Mutations in a minibinder against a KaiC-like domain-containing protein

The target was a KaiC-like domain-containing protein from unclassified Candidatus Altiarchaeales, possibly a single domain of it.

Target sequence: MDSLNRIMDEGDCFSCLVESPKERMRKDLFNTVNTVAGHGELVYVTTNEPYSTVADNLLALNINTRGIYYIDCISAISEGLDSVDVSFILDISDLNSLSIMVKKQLDRVKDGGFLFLDAVHTLWIYNKSSIVARFTQATVEKAQKAGVNVIFFIVDVKNKDLLRKIAPLFDYFIVSGDALNG

Starting binder sequence: GREINPKEFKSIFYRFILENDIDGLEDEKVLDGFLSYFKDFLSEDGLTSSLSDDEIKEQARKHLDRYRYFQRL

Computed backbone of the complex, before any changes:
Amino acid sequence: MDSLNRIMDEGDCFSCLVESPKERMRKDLFNTVNTVAGHGELVYVTTNEPYSTVADNLLALNINTRGIYYIDCISAISEGLDSVDVSFILDISDLNSLSIMVKKQLDRVKDGGFLFLDAVHTLWIYNKSSIVARFTQATVEKAQKAGVNVIFFIVDVKNKDLLRKIAPLFDYFIVSGDALNG
Amino acid sequence: GREINPKEFKSIFYRFILENDIDGLEDEKVLDGFLSYFKDFLSEDGLTSSLSDDEIKEQARKHLDRYRYFQRL
């Protein structure tokens, strides 16, 4: 029943885009993290919530966070709070810096781990959709070469310009609302 | 020379789409442009393909159809 579980059972490295309604986005994100937590280590790129908020919510849900490494794109620099579990991007509009950091952290999860980006539409606020699409394609390619599974989330909004550009780039496209209609 | 796999073919196709503006172009024109792009890419990256020109365009058409489906959303 869970489309993601079926994809993971195939055993091949995959890339997946999940479209989720804004009201359901956080629930869908955390359910996905819970699903993958038993399968490998995870690099989690936070673009719309600080990593500490994400970590607190996961702990409240009894989800094991031990194998999660964060790239936090939304927090200001936190002096004295850096750890082995989090890296910070100072300027979320700087997709080159984000791309470099993602490539660096892929080593932590190579050969069966996961790269997770919580809200690709947040990148669209600061960059043209064509630039976000190029970032997405480059990221999926790098992850695939490293044997890393990719899961990006995008909010279900009326303007489909970004969705149109990036959905084809993934192996799978999942619409979170459709299961409720079955 | 390693033979490309289907995921690599897909990636090369979408690199082509993202590097070029195909809006308003007929499918055959897009496929002709991709054929040239694909051969250059293989040469530069030391990859090989056993596909004929027609087979390359046939496979690319599958990806072009998928891309255009998403453009209609």
């Amino acid at each position: 029943m869970d489309s993601l579980n079926r994809i993971m059972d195939e055993g091949d490295c995959f890339s997946c885009l999940v479209e989720s309604p804004k009201e359901r986005m956080r629930k869908d994100l955390f359910n996905t993290v819970n699903t993958v937590a038993g399968h490998g280590e995870l690099v989690y790129v936070t673009t719309n919530e600080p990593y500490s908020t994400v970590a607190d919510n996961l702990l409240a849900l009894n989800i094991n966070t031990r194998g999660i490494y964060y790239i936090d794109c939304i927090s200001a620099i936190s002096e004295g709070l850096d750890s082995v579990d989090v890296s910070f991007i100072l300027d979320i509009s700087d997709l080159n810096s984000l791309s470099i950091m993602v490539k660096k952290q892929l080593d932590r999860v190579k050969d069966g781990g996961f790269l997770f980006l919580d809200a690709v539409h947040t990148l669209w606020i600061y960059n043209k959709s064509s630039i976000v699409a190029r970032f997405t394609q480059a990221t999926v390619e790098k992850a695939q070469k490293a044997g890393v599974n990719v899961i990006f989330f995008i909010v279900d909004v009326k303007n489909k310009d970004l969705l149109r550009k990036i959905a084809p780039l993934f192996d799978y496209f999942i619409v979170s609302g459709d299961a409720l209609n079955g | 020379g390693r033979e490309i796999n289907p995921k690599e073919f897909k990636s090369i196709f979408y690199r082509f789409i993202l590097e070029n503006d195909i809006d308003g172009l007929e499918d055959e024109k897009v496929l002709d442009g991709f054929l040239s792009y694909f051969k250059d890419f293989l040469s530069e990256d030391g990859l090989t393909s056993s596909l004929s020109d027609d087979e390359i365009k046939e496979q690319a058409r599958k990806h072009l159809d998928r891309y255009r489906y998403f453009q209609r959303l």

All structures and effects described here were computed with a structural model and remain predictions, unverified by measurement.

Round 1. The starting binder received K7R, R15Q and F70Y. In helix 1, K7 contacted target C13, Q144 and D171, and R15 formed a salt bridge with target E141. In helix 3, F70 lay against target A167, P168 and F173. The variant ranked lower. R7 and Y70 kept their partners, but Q15 only grazed target Q137. Losing the salt bridge was a plausible cost, though the mutations were not tested separately.

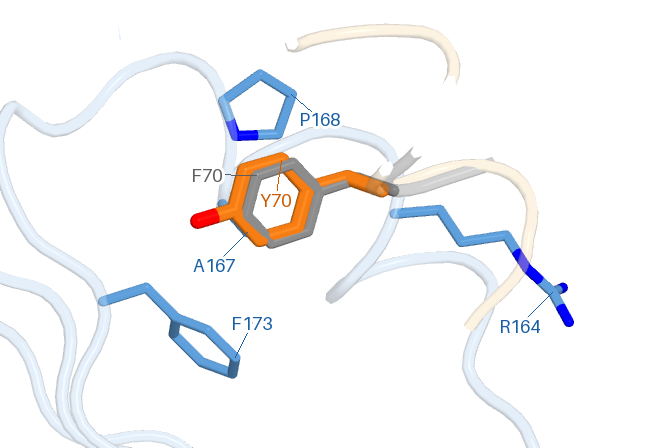
F70Y near target R164, A167, P168 and F173, with the old side chain gray, the new one orange and target residues blue. Only one of the repeated predictions is pictured each time, with dashes for its possible hydrogen bonds; the text counts only contacts that most of the models share.

Round 2. Y14P and L18F altered helix 1 of the starting binder. Y14 rested on target P168 and L169, while L18 touched target A133, Q137 and L169 and hydrogen-bonded through its backbone to R134. The predicted effect was strongly negative, and the model could not place the binder reliably. Proline may have distorted the helix, or phenylalanine may have been too bulky.

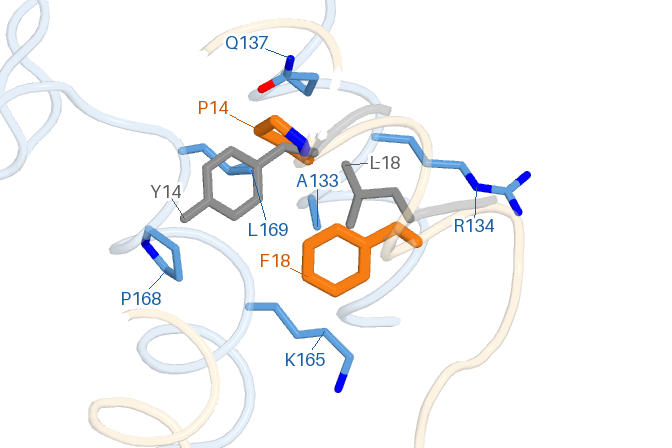
L18F and Y14P, laid onto the earlier design's pose, near target A133, R134, Q137, P168 and L169.

Round 3. S49T changed a loop residue without lasting target contacts, and R66W replaced a helix 3 arginine that hydrogen-bonded to the backbone of target F170. This variant outperformed the starting binder in silico and became the parent. W66 hydrogen-bonded to the backbone of target P168 and F170 and lay against P168, L180, N181 and G182. Binder Y69 also reached target L180, although binder Q71 lost part of its contact with target R164. Since T49 stayed off the interface, the likelier source of the gain was the broad indole ring, which can cover surface while still donating a hydrogen bond.

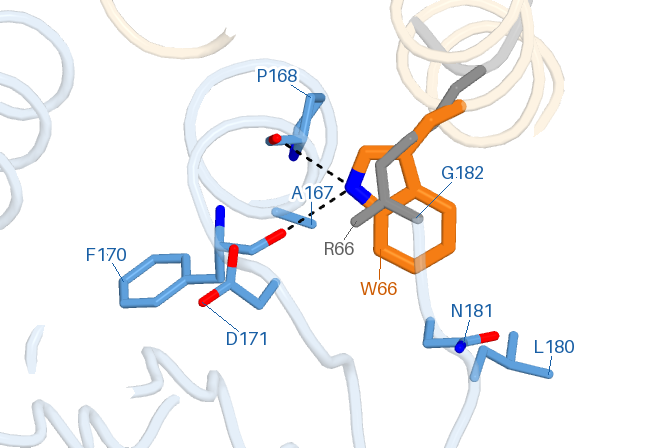
R66W near target P168, F170, L180, N181 and G182.

Round 4. E19D, V30A and I56V shortened one side chain in each of the binder's helices, none of which had been in persistent contact with the target. The combination was computed to be favorable, and all three were carried forward. D19 formed a salt bridge with target R134, and neighboring binder L18 now leaned on that arginine. The shorter acid may have held its charge in a better position, although A30 and V56, still off the interface, could have contributed through the fold.

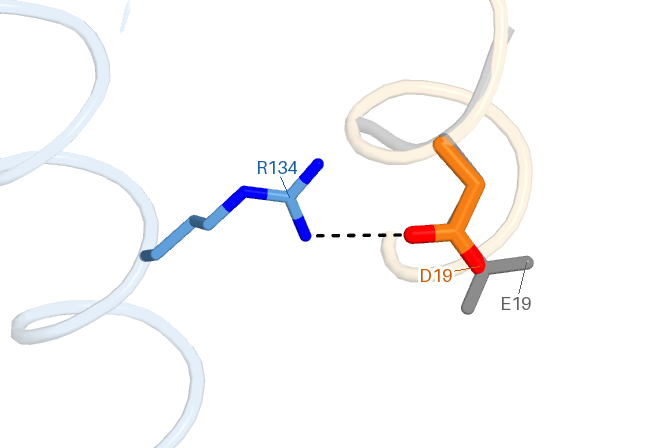
E19D beside target R134.

Round 5. K10Q and L18M were introduced in helix 1. K10 formed a salt bridge with target D171, and L18 sat against target A133, R134 and Q137. The variant was predicted to bind far worse than the parent. No dependable binding arrangement emerged, so new contacts could not be assigned. Glutamine could not supply the charge that paired with D171, and flexible methionine may have fitted less snugly than leucine.

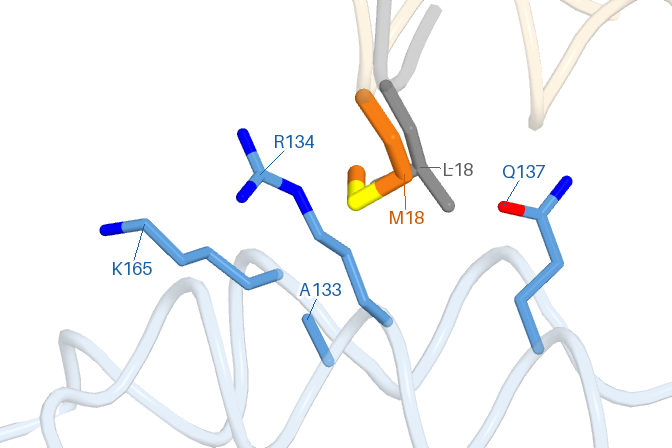
L18M near target A133, R134, Q137 and K165.

Round 6. Q59R was tested alone, at a helix 3 position that did not regularly touch the target. The ranking was essentially unchanged, and the parent was retained. R59 also stayed clear of the target, so its added charge apparently had no partner there.

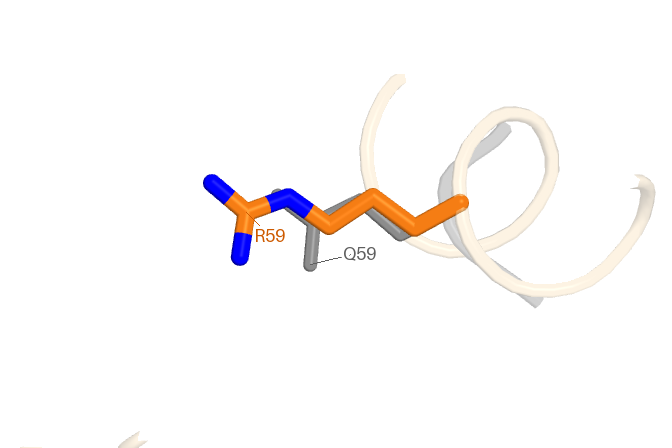
Q59R, with no target residue close enough to be drawn.

Round 7. Y14F was combined with the reversion W66R. In the parent, Y14 touched target P168 and L169 and hydrogen-bonded to the P168 backbone, while W66 spanned target P168, F170 and L180 to G182. The variant underperformed in silico. F14 kept the nonpolar contacts but lost the hydrogen bond, and R66 retained only the bond to the F170 backbone. Binder Y69 left target L180, while binder Q71 regained its fuller contact with target R164. This fitted the proposed benefit of tryptophan, though the missing hydroxyl at position 14 may also have mattered.

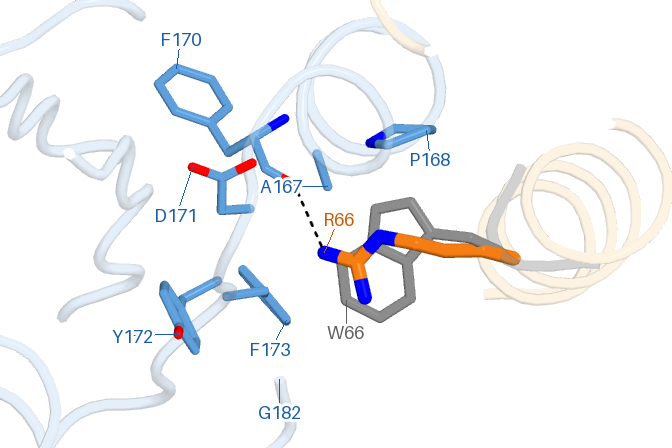
W66R near target P168, F170, D171, Y172, F173 and G182.

Round 8. The binder received R15Y, L18I and K62R. R15 paired with target E141 despite the nearby positive charge of target K145, L18 contacted target A133, R134 and Q137, and K62 in helix 3 brushed target G182. The result ranked far lower. Y15 touched Q137 and hydrogen-bonded to E141, I18 lost A133 and the backbone bond to R134, and R62 had no stable partner. Binder S11 and W66 also shed contacts. Trading a salt bridge for a neutral bond, and placing a beta-branched residue in the helix, may both have loosened the fit.

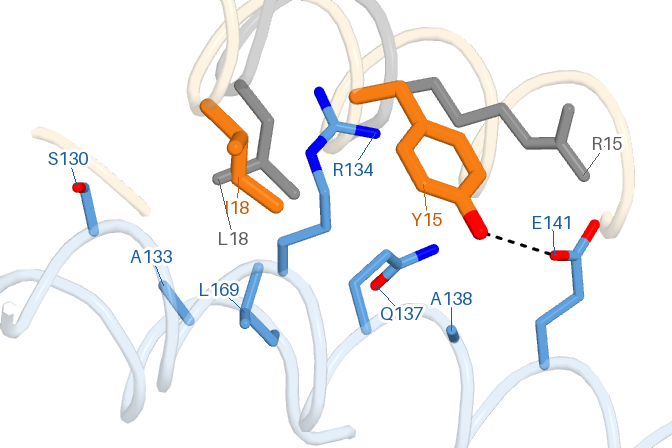
L18I and R15Y near target A133, R134, Q137 and E141.

Round 9. Y14N alone replaced the helix 1 tyrosine that lay over target P168 and L169 and bonded to the P168 backbone. The predicted effect was positive, and this variant became the parent. N14 touched target Q137 and L169, hydrogen-bonding to Q137 and to the L169 backbone. Elsewhere, binder K10 gained a bond to the target F170 backbone, binder L18 reached target L169, and binder W66 reached target Y172. A compact amide, able to both donate and accept hydrogen bonds, probably bridged these polar groups and let its neighbors settle closer.

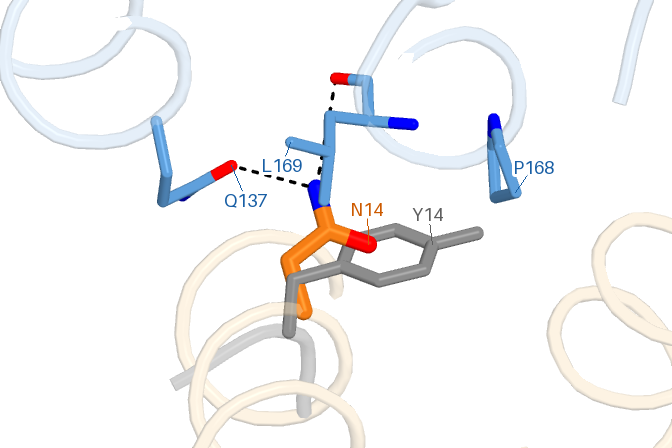
Y14N near target Q137, P168 and L169.

Round 10. K10S was paired with L73N. K10 engaged target D171 and the F170 backbone, and L73, the binder's last residue, bonded through its own backbone to target R164. The pair was computed to be highly unfavorable, and the binder's position became uncertain. Serine lacks both the reach and the charge of lysine, which made K10S the more likely cause, although L73N was not isolated.

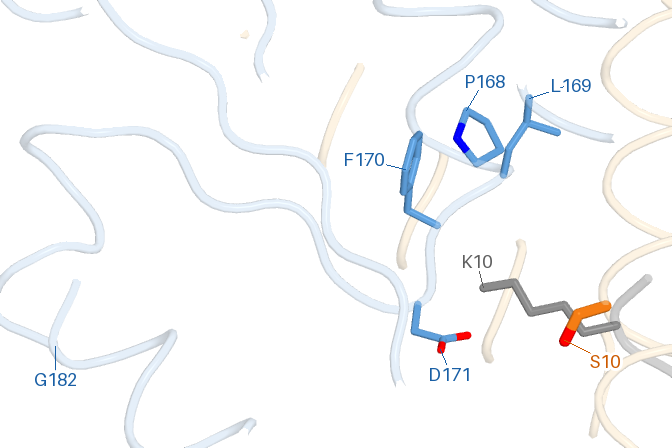
K10S near target P168, L169, F170 and D171.

Round 11. Y69R and F70Y changed adjacent aromatic residues in helix 3. Y69 rested on target L180, and F70 on target A167, P168 and F173. The variant was predicted to bind worse. Y70 kept the same partners, but R69 made no lasting contact. Binder W66 lost target F173 and L180, and binder L18 lost target L169, while binder L73 picked up target K160 and L163. Charged arginine was probably a poor cover for L180, though F70Y, also present in round 1, may have shared the cost.

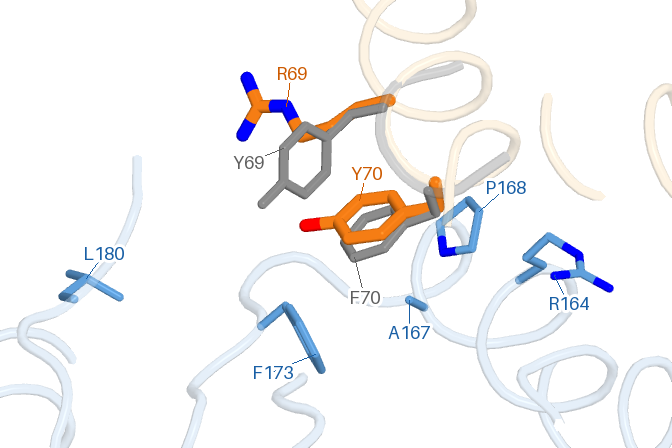
F70Y and Y69R near target A167, P168, F173 and L180.

Round 12. F70L and L73Q replaced the ring lying against target A167, P168 and F173 and the terminal residue bonded to target R164. The design ranked below the parent. Both new residues kept those contacts, and binder Q71 engaged R164 more fully, but binder W66 lost target Y172 and its bond to the P168 backbone. The smaller leucine may have supported the nearby tryptophan less well, although the contacts did not clearly explain the result.

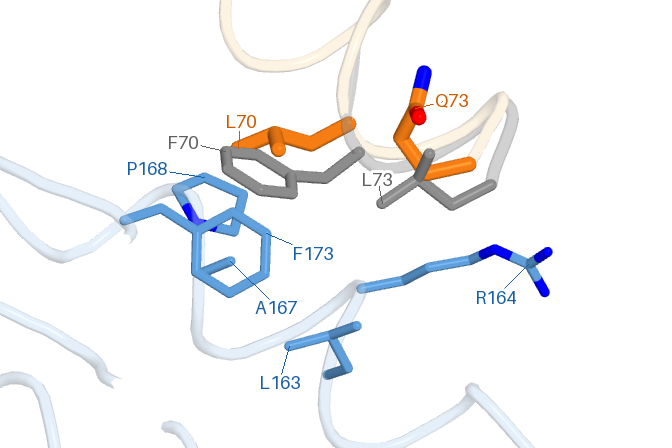
F70L and L73Q near target L163, R164, A167, P168 and F173.

Round 13. K7H, K10R and W66M were made together. K7 bonded to the target C13 backbone, K10 engaged target F170 and D171, and W66 contacted target P168, F170, Y172, F173 and L180 to G182. The variant underperformed by a wide margin in silico. H7 only skimmed target C13 and Q144, whereas R10 preserved the lysine's interactions and added a bond to the P168 backbone. M66 held none of the tryptophan's contacts, and binder Y69 lost target L180. Removal of the indole was therefore the most plausible main cause.

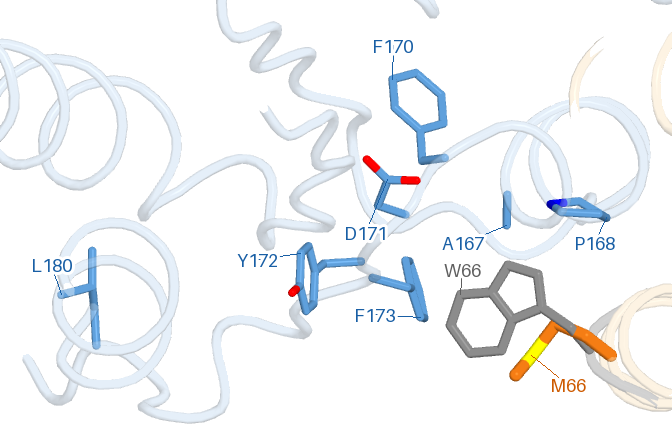
W66M near target P168, F170, Y172, F173 and L180.

Round 14. K10Y and I17F placed aromatic rings in helix 1, where K10 paired with target D171 and the F170 backbone, and I17 lightly touched target P168 and L169. The predicted effect was sharply negative, with no trustworthy placement of the binder. As in rounds 5 and 10, position 10 had lost its positive charge, suggesting a shared cause, though crowding by F17 was also possible.

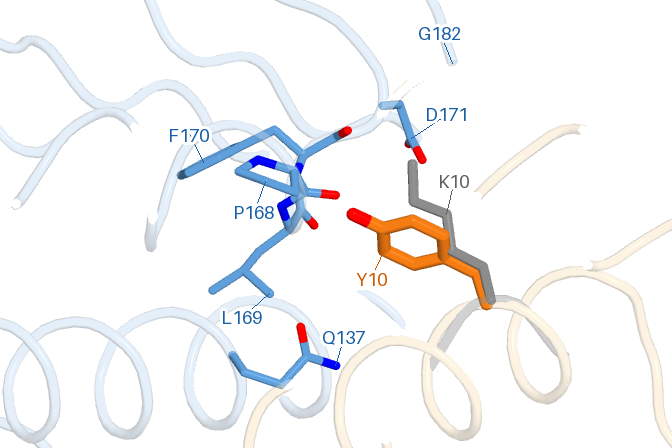
K10Y, laid onto the earlier design's pose, near target P168, L169, F170 and D171.

Round 15. The reversion N14Y was combined with L73W. N14 bridged target Q137 and L169, and the L73 backbone bonded to target R164. The variant was computed to be much less favorable than the parent. Y14 returned to target P168 and L169 and gave up Q137. W73 added contacts with target L163 and F173, but binder L18 lost target L169, and binder W66 lost target L180 and N181. Undoing round 9 probably explained part of the drop, and the bulky terminal ring may have added to it.

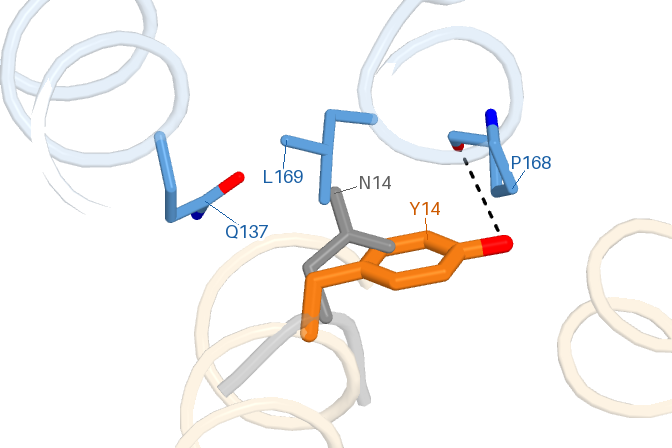
N14Y near target Q137, P168 and L169.

Round 16. N14H and L73Y altered the same residues, the asparagine bonded to target Q137 and L169 and the leucine bonded to target R164. The predicted effect was neutral, so the parent stayed. H14 kept the Q137 bond and the L169 contact, but its backbone partner became target P168. Y73 exchanged the R164 bond for contacts with target K160, L163 and F173, and binder F70 also reached L163. Binder K10, L18 and W66 each lost an interaction, so gains and losses may have balanced.

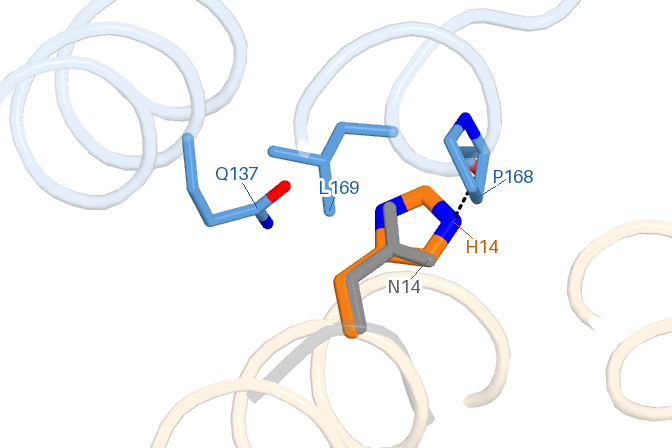
N14H, from the variant also carrying L73Y, near target Q137, P168 and L169.

Round 17. N14H was tested alone, again replacing the amide between target Q137 and L169. The variant ranked about level with the parent and was not adopted. H14 made the same contacts as before. Binder K10 and W66 again lost their bonds to the target F170 and P168 backbones, respectively, and binder L18 lost target L169. Histidine seemed an adequate substitute, perhaps because it also bonded to Q137. The comparison also suggested that L73Y had added little in round 16.

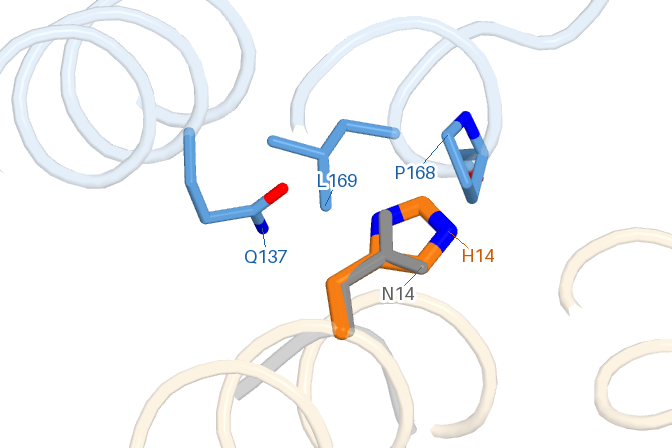
N14H alone near target Q137, P168 and L169.

The best design was the round 9 variant, carrying Y14N, E19D, V30A, S49T, I56V and R66W. It ranked far higher than the starting binder, and its interface was predicted with confidence.

Final binder sequence: GREINPKEFKSIFNRFILDNDIDGLEDEKALDGFLSYFKDFLSEDGLTTSLSDDEVKEQARKHLDWYRYFQRL

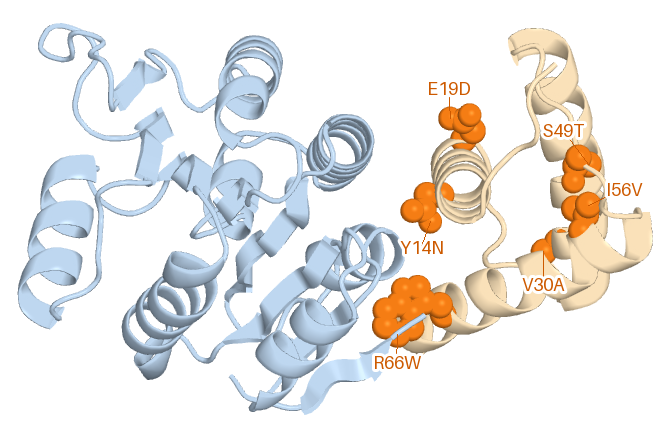
The final complex, with the target pale blue, the binder pale orange and the side chains that differ from the start as orange spheres.

On binder helix 1, the predictions favored charges complementary to the target: lysine at 10 for D171, arginine at 15 for E141 and aspartate at 19 for R134. They also favored retaining K7 by the target C13 backbone and L18 against target R134, Q137 and L169. Position 14, the clearest case because it was mutated alone, preferred a compact polar side chain able to bond to target Q137, with asparagine and histidine about equal.

On helix 3, the predictions favored aromatic cover: tryptophan at 66 across target P168, F170, Y172, F173 and L180 to G182, tyrosine at 69 on target L180, and phenylalanine at 70 on target A167, P168 and F173. Extra contacts at position 73 brought no evident gain. The changes to avoid were neutral residues at 10 or 15, proline or a return to tyrosine at 14, and replacements of L18, W66, Y69 or F70, although most of these were assessed only alongside other mutations.